# Nanobody designs against a polyhydroxyalkanoic acid system protein

The target is a polyhydroxyalkanoic acid system protein from Gammaproteobacteria.

Target sequence: MSQISVERSHSLGLETARAKVGALAEKLTRDYGVECRWEGDTLQFSRTGVDGRIEVGEDKVRVDATLGFFFSALSSQIEHEIEKKLDKALQA

Starting nanobody, numbered sequentially along the chain: QVQLVESGGGLVQAGGSLRLSCAASGRTFSIKRIGWFRQAPGKEREFVAAISWRGGTTYYADSVKGRFTISRDNAKNTVYLQMNSLKPEDTAVYYCAALALRPGGGGGDYIVYWGQGTQVTVSS

Predicted structure:
């Protein structure tokens, strides 16, 4: 098992940040078949071999993900993609 | 590039056995691990079993431990999934997957290759 943790600061405020994370979630569902479900201000997401969450706050967003054995060698590549997509999504 | 072709799927009675094959071709030297996933209708594709290309270390999902055995024929670049004591819950399309080094890229970059799938149906 491999763990990924990514955190980013933002100045969007909770409502705007949540909306941008929601739009990212819709794209992930469409493009990669990721299942997403909101629990309060935390988005739970899962796909074959990857489970995680995106916690949205007033000035920070945090992504935590766990990789199953088969995909564990991809952890750096997946972390990089998460950072890239999150940076893009949080642009003011 | 790596190509994966599955075979051996079919219809079998509960309690029966099937053996799936996955033939790998192309840049097989680049494979790090290879294994099986399955997807039942309306469900996520889930991990079943994998084997390290070197060393032959095996890994199994809890739901199949003791019933399924993954093995490799080094001479034929072929991986087998022996499925015993089959249950209706094992009904799914079974996909072979290989985690391999990306062609022409820097070391450490991996890509996953998928086969087309083979149907396994276990009747009660």
């Amino acid at each position: 098992m491999s763990q990924i943790s990514v955190e980013r600061s933002h100045s969007l405020g909770l409502e705007t940040a949540r909306a941008k994370v929601g739009a990212l979630a819709e794209k992930l569902t469409r493009d990669y078949g990721v299942e997403c479900r909101w629990e309060g201000d935390t988005l739970q997401f899962s796909r074959t071999g990857v489970d995680g969450r995106i916690e949205v706050g007033e000035d920070k967003v945090r992504v935590d993900a766990t990789l199953g054995f088969f995909f564990s060698a991809l952890s750096s590549q997946i972390e990089h993609e998460i950072e890239k997509k999150l940076d893009k999504a949080l642009q003011a | 590039q790596v190509q994966l072709v599955e075979s051996g799927g079919g219809l079998v009675q509960a309690g029966g056995s099937l053996r799936l094959s996955c033939a790998a071709s192309g840049r097989t030297f680049s494979i790090k691990r290879i294994g099986w996933f399955r997807q039942a209708p309306g469900k996520e594709r889930e991990f079943v079993a994998a084997i390290s290309w070197r060393g032959g270390t095996t890994y199994y999902a809890d739901s199949v431990k003791g019933r399924f055995t993954i093995s490799r024929d080094n001479a034929k670049n072929t991986v087998y999934l022996q499925m015993n004591s089959l249950k209706p819950e094992d009904t799914a399309v079974y996909y072979c997957a290989a985690l391999a080094l990306r062609p022409g890229g820097g070391g450490g970059d991996y890509i996953v290759y998928w086969g087309q799938g083979t149907q396994v149906t276990v009747s009660s």

All structures and outcomes here are computed predictions, and none has been tested experimentally.

## Leucine 101 to glutamine, glycine 106 to asparagine

The starting nanobody is the first reference, the design to beat. Its Leu101 and Gly106, both in CDR3, make no lasting contact with the target.

With both replaced, the design is predicted to bind worse. Neither new amide finds a steady partner, so the contacts do not explain the loss.

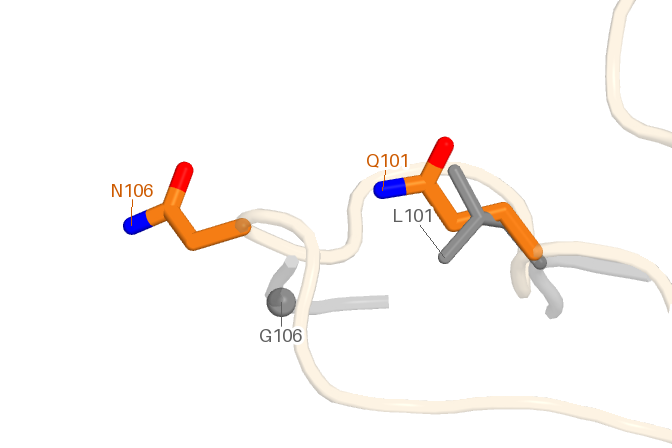
Leucine 101 to glutamine and glycine 106 to asparagine, with old side chains gray and new ones orange; target residues, blue in these close-ups, are too distant to appear. These views use one predicted model apiece and draw its polar contacts as dashes; the text follows the consensus of the predictions, so the two can differ.

## Arginine 33 to glutamate, tyrosine 110 to phenylalanine

In CDR1, Arg33 lies against target Phe69 and Phe70 and hydrogen-bonds to Ser72 and the Phe69 backbone. In CDR3, Tyr110 touches target Ala73 and Leu74 and makes a backbone hydrogen bond to Gln77.

This pair is predicted to diminish binding greatly, and the nanobody cannot be placed reliably. A carboxylate may be ill suited to aromatic rings and backbone carbonyls, though the edits are not tested separately.

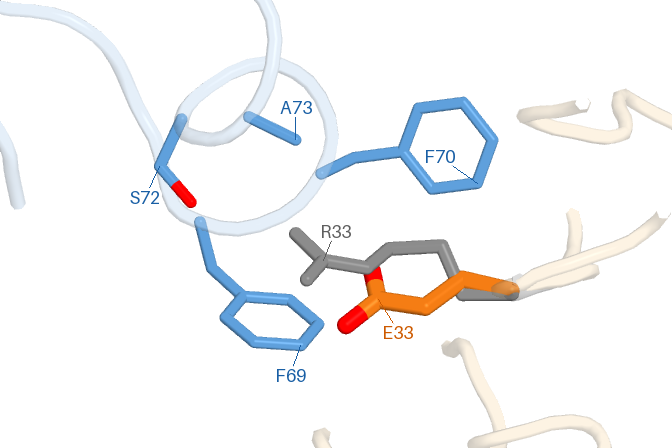
Arginine 33 to glutamate beside target Phe69, Phe70, Ser72 and Ala73.

## Arginine 33 to tyrosine, leucine 99 to tryptophan

The nanobody's Arg33 and its CDR3 residue Leu99 both contact target Phe70, and Leu99 also reaches Leu74.

The design is predicted to bind more weakly, with no dependable pose. Two bulky rings may crowd the space around the target's phenylalanines. The starting nanobody remains the reference.

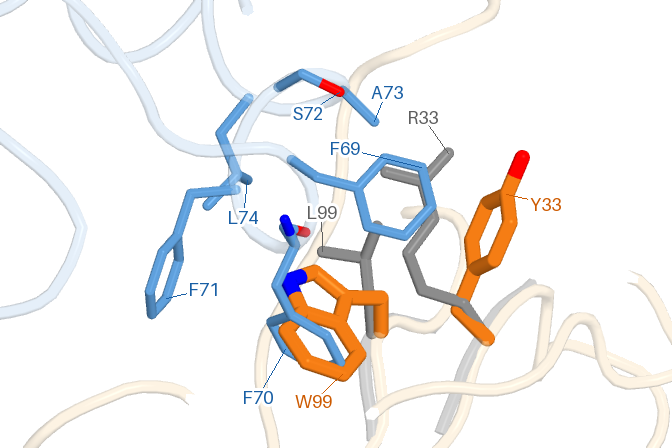
Arginine 33 to tyrosine and leucine 99 to tryptophan near target Phe69, Phe70, Phe71 and Leu74.

## Aspartate 109 to isoleucine, tyrosine 110 to phenylalanine

In CDR3, Asp109 only grazes target Gln77, while Tyr110 rests on the target's Ala73–Leu74 loop and bonds through its backbone to Gln77.

Together these edits are predicted to boost binding greatly, and the design becomes the reference. The pose shifts. Ile109 sits against target Tyr32, Gln77, Ile78 and Glu81, with a backbone hydrogen bond to Tyr32. Phe110 settles among target Tyr32, Phe71, Leu74 and Ile78, and Leu99 now reaches target Phe71.

Shedding a charge and a hydroxyl probably lets CDR3 bury itself against this largely hydrophobic surface. The shift also ends a close approach between like charges, nanobody Glu44 and target Glu35.

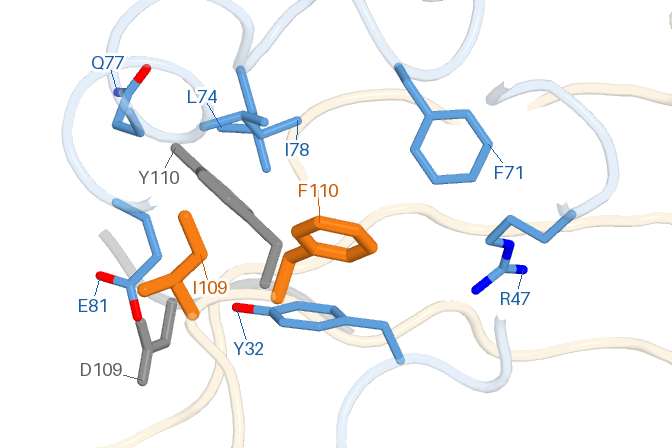
Aspartate 109 to isoleucine and tyrosine 110 to phenylalanine among target Tyr32, Phe71, Leu74, Gln77, Ile78 and Glu81.

## Leucine 99 to valine, isoleucine 109 to aspartate

In the reference, Leu99 spans target Phe70, Phe71 and Leu74, and Ile109 links target Tyr32 with the helix carrying Ile78.

The result is predicted to bind much worse. Val99 falls short of Phe71, and Asp109 is left with a backbone hydrogen bond to Gln77. The pose moves, and Phe110 loses target Tyr32. Reduced hydrophobic contact is the likely cause, and an aspartate near target Glu81 could add repulsion.

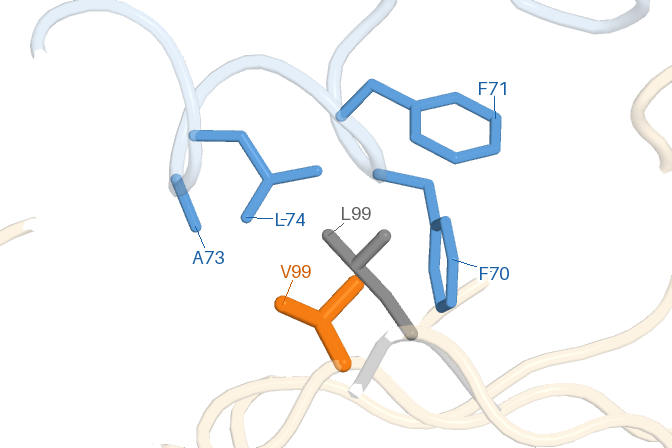
Leucine 99 to valine beside target Phe70, Phe71 and Leu74.

## Leucine 99 to proline, phenylalanine 110 to tyrosine

The nanobody's Leu99 and Phe110 share target Phe71 and Leu74, with Phe110 also meeting Tyr32 and Ile78.

Here the design is predicted to bind far more weakly. Pro99 misses Phe71, and framework Phe47 loses target Phe69 and Phe70. Tyr110 keeps the phenylalanine's partners. Proline may distort the base of CDR3, and burying a hydroxyl may carry its own cost.

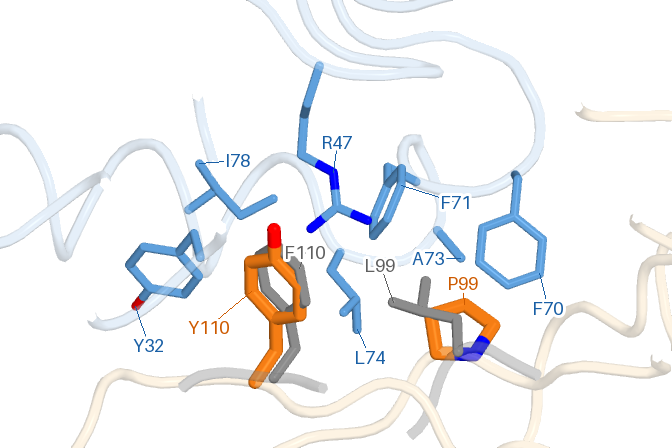
Leucine 99 to proline and phenylalanine 110 to tyrosine near target Tyr32, Phe70, Phe71, Leu74 and Ile78.

## Alanine 97 to serine, glycine 108 to histidine

At the base of CDR3, Ala97 contacts target Phe70. Further along, Gly108 brushes target Asp31 and Tyr32.

These edits are predicted to diminish binding sharply, leaving the pose uncertain. Serine may be too polar beside Phe70, or histidine too large for position 108.

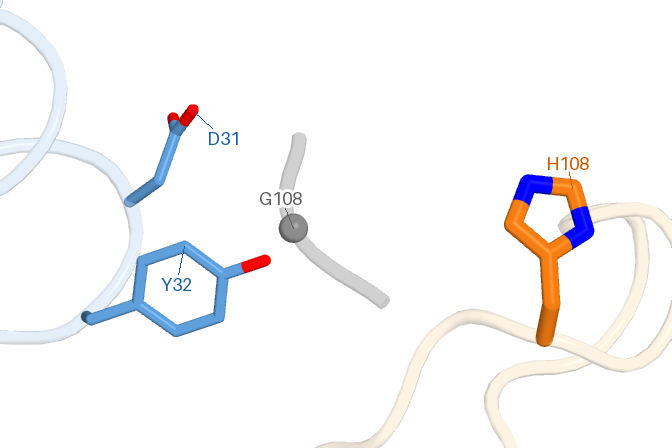
Glycine 108 to histidine beside target Asp31 and Tyr32.

## Leucine 99 to asparagine, leucine 101 to valine

Both nanobody leucines touch target Leu74 in the reference, and Leu99 also covers Phe70 and Phe71.

The design is predicted to bind much worse and has no trustworthy placement. Asparagine is close to leucine in size, but its amide would plausibly lack hydrogen-bond partners among these nonpolar groups. The valine's share is unknown.

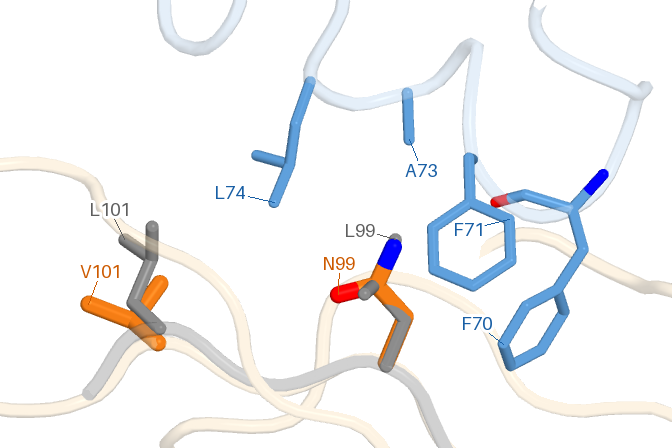
Leucine 99 to asparagine and leucine 101 to valine near target Phe70, Phe71 and Leu74.

## Glycine 108 to phenylalanine, phenylalanine 110 to tyrosine

The nanobody's Gly108 skims target Asp31 and Tyr32, and Phe110 meets Tyr32 along with Phe71, Leu74 and Ile78.

Again the design is predicted to bind far more weakly, and its pose is unreliable. A ring at 108 may not fit, and the hydroxyl at 110 may compound the problem.

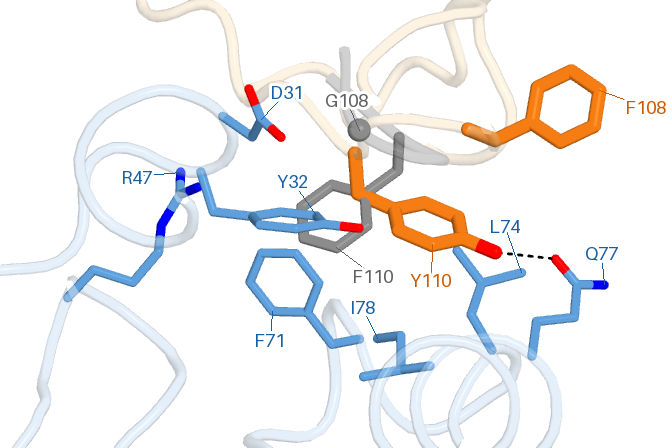
Glycine 108 to phenylalanine and phenylalanine 110 to tyrosine around target Asp31, Tyr32, Phe71 and Ile78.

## Glycine 106 to asparagine, glycine 108 to proline

Both positions lie in the glycine run of CDR3. Gly106 has no steady target partner, and Gly108 makes only glancing contact with target Asp31 and Tyr32.

This design is predicted to bind more tightly and becomes the reference. Pro108 rests against Asp31 and Tyr32, while Asn106 lightly touches target Lys27, Asp31 and Lys85. Proline offers a compact nonpolar surface, and replacing two glycines may reduce the flexibility the loop must give up on binding.

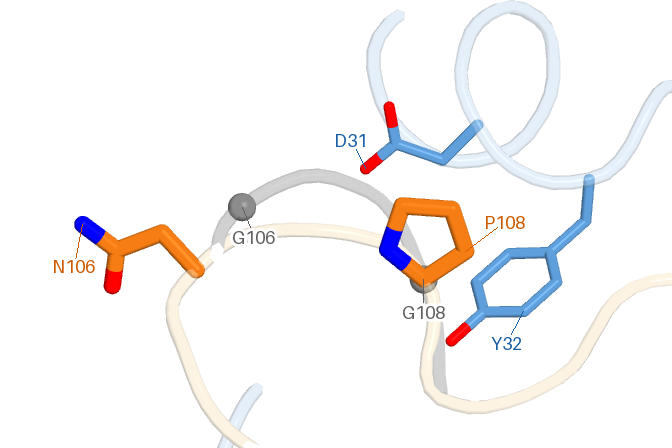
Glycine 106 to asparagine and glycine 108 to proline with target Asp31 and Tyr32.

## Proline 108 to isoleucine, phenylalanine 110 to leucine

The nanobody's Pro108 and Phe110 both lean on target Tyr32, with Pro108 also against Asp31 and Phe110 extending to Phe71, Leu74 and Ile78.

The edits are predicted to diminish binding severely, and no convincing pose emerges. Both replacements are hydrophobic, which suggests that shape matters: isoleucine lacks proline's backbone constraint, and leucine lacks a flat aromatic face.

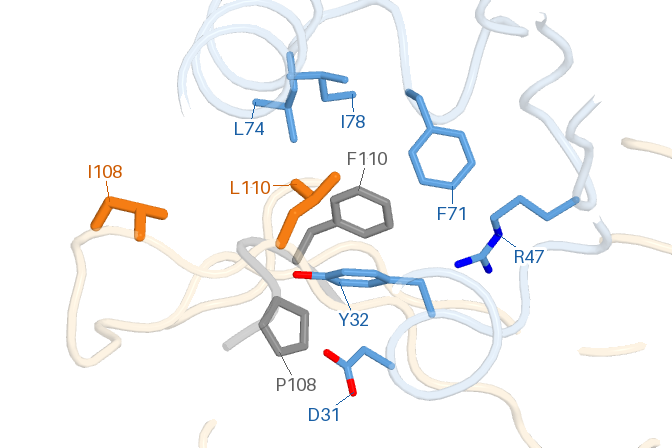
Proline 108 to isoleucine and phenylalanine 110 to leucine near target Asp31, Tyr32, Phe71 and Ile78.

## Alanine 98 to valine, isoleucine 109 to phenylalanine

In CDR3, Ala98 is at the fringe of target Phe70. Ile109 contacts target Tyr32, Gln77, Ile78 and Glu81.

The design is predicted to bind far worse. Val98 stays peripheral. Phe109 keeps the backbone hydrogen bond to Tyr32 but no longer nestles against that residue, and nanobody Tyr59 loses target Phe69. The ring may fit poorly between the target's helices, or valine may disturb the loop's base.

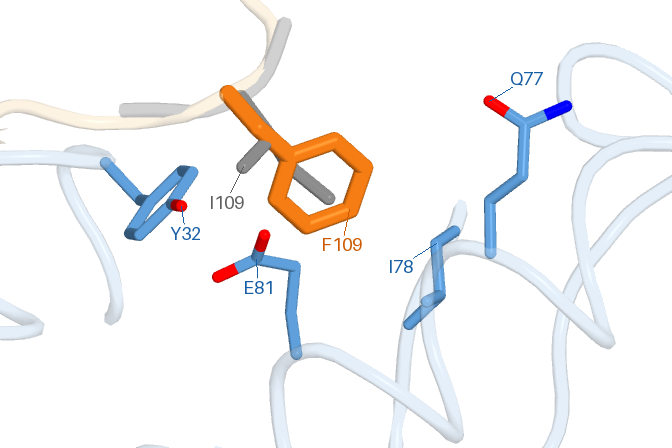
Isoleucine 109 to phenylalanine among target Tyr32, Gln77, Ile78 and Glu81.

## Arginine 33 to serine, leucine 101 to glutamine

The nanobody's Arg33 now lies against target Phe70 and Ala73, hydrogen-bonding to Ser72 and the Phe69 backbone. Leu101 touches target Leu74.

The pair is predicted to boost binding, making this design the reference. Ser33 hydrogen-bonds to the backbone of target Phe70, and Gln101 retains Leu74. Nanobody Ala50 gains contact with Phe70, and Asn106 forms a backbone hydrogen bond to target Lys27, although Ile109 loses its packing against Tyr32.

A small, neutral hydrogen-bonding residue may let Phe70 seat more snugly. Gln101 and Asn106 together are predicted to diminish binding in the starting nanobody, so their effect may depend on the surrounding design.

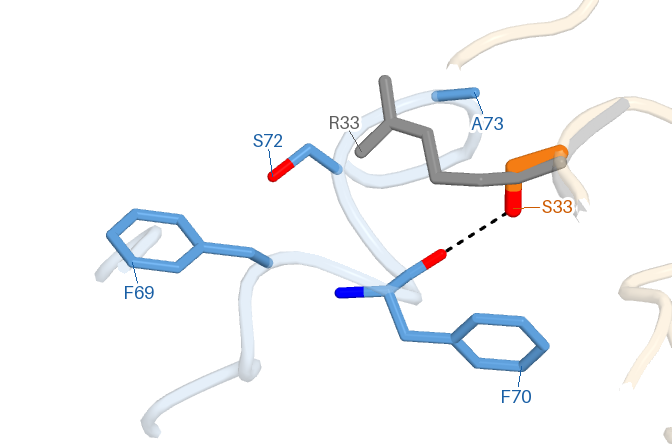
Arginine 33 to serine beside target Phe69, Phe70, Ser72 and Ala73.

## Isoleucine 34 to valine, isoleucine 109 to leucine

In CDR1, Ile34 has only marginal contact with target Phe70. Ile109 lies along target Gln77, Ile78 and Glu81 and bonds through its backbone to Tyr32.

The design is predicted to bind much more weakly. Val34 remains marginal, while Leu109 keeps only Glu81. Nearby, Gln101, Asn106 and Pro108 lose target Leu74, Lys27 and Tyr32, respectively. Isoleucine's branching close to the backbone may help hold CDR3 in place, though the valine could also contribute.

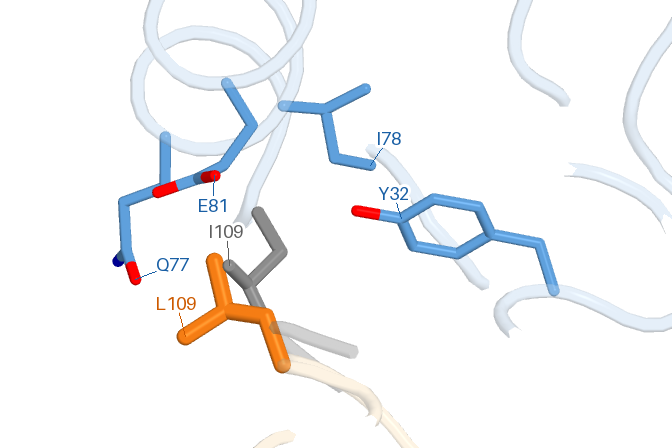
Isoleucine 109 to leucine near target Tyr32, Gln77, Ile78 and Glu81.

## Glycine 107 to serine, phenylalanine 110 to tryptophan

The nanobody's Gly107 passes lightly over target Asp31 and Glu81, and Phe110 sits among target Tyr32, Phe71 and Ile78.

This combination is predicted to bind far worse, with its placement in doubt. Tryptophan may overfill the pocket, or the loop may need glycine's backbone freedom at 107.

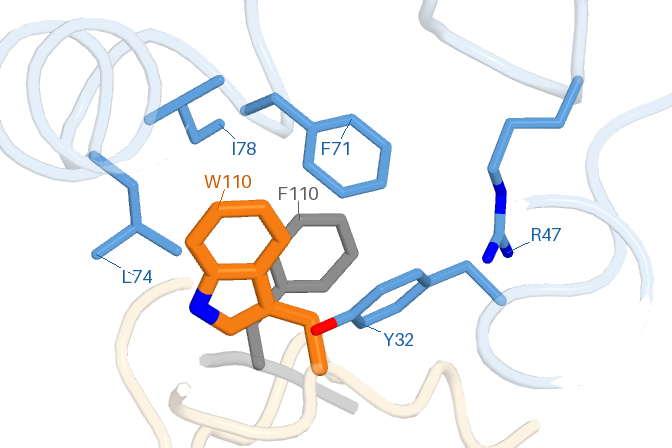
Phenylalanine 110 to tryptophan among target Tyr32, Phe71, Leu74 and Ile78.

## Alanine 50 to serine, alanine 98 to valine

In CDR2, Ala50 contacts target Phe70, which Ala98 in CDR3 only grazes.

These edits are predicted to diminish binding greatly. Both new residues keep those contacts, but Gln101 loses target Leu74, and the backbone hydrogen bonds from Asn106 to target Lys27 and from Ile109 to target Tyr32 disappear. Val98 may displace CDR3, as it appears in both designs predicted to bind worse that alter this position, but the hydroxyl beside Phe70 could also be costly.

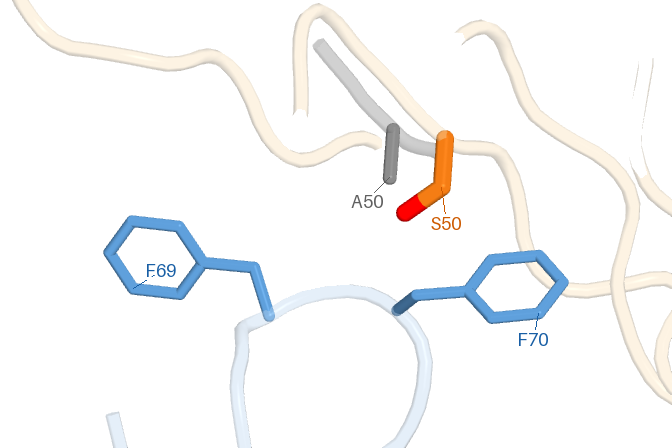
Alanine 50 to serine beside target Phe69 and Phe70.

## The final design and what the target favors

The best design carries arginine 33 to serine, leucine 101 to glutamine, glycine 106 to asparagine, glycine 108 to proline, aspartate 109 to isoleucine and tyrosine 110 to phenylalanine. It is predicted to bind far better than the starting nanobody, with a confidently modelled interface.

Final sequence: QVQLVESGGGLVQAGGSLRLSCAASGRTFSIKSIGWFRQAPGKEREFVAAISWRGGTTYYADSVKGRFTISRDNAKNTVYLQMNSLKPEDTAVYYCAALAQRPGGNGPIFIVYWGQGTQVTVSS

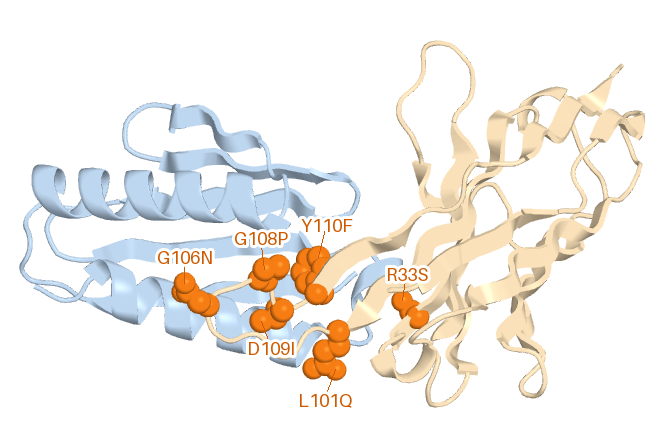
The final complex, with the target pale blue, the nanobody pale orange and side chains that differ from the start as orange spheres.

The predictions favor covering two adjoining hydrophobic areas, although paired edits leave each position's share uncertain. Around target Phe69, Phe70 and Phe71, the nanobody supplies aromatic Phe37, Phe47 and Tyr59, small Ala50 and Ala97, and aliphatic Leu99 and Val112. Position 33 appears to suit a small, neutral side chain that can hydrogen-bond to the target backbone.

Around target Tyr32 and Ile78, the predictions favor a precisely shaped CDR3: compact proline at 108, branched isoleucine at 109 and unsubstituted phenylalanine at 110. Polar residues are accommodated at the rim, at 101 and 106.

Designs are predicted to bind worse when they include acids at 33 or 109, polar groups at 50, 97 or 99, or added bulk at 98 or 108. Even close substitutes for Leu99, Ile109 and Phe110 are best avoided.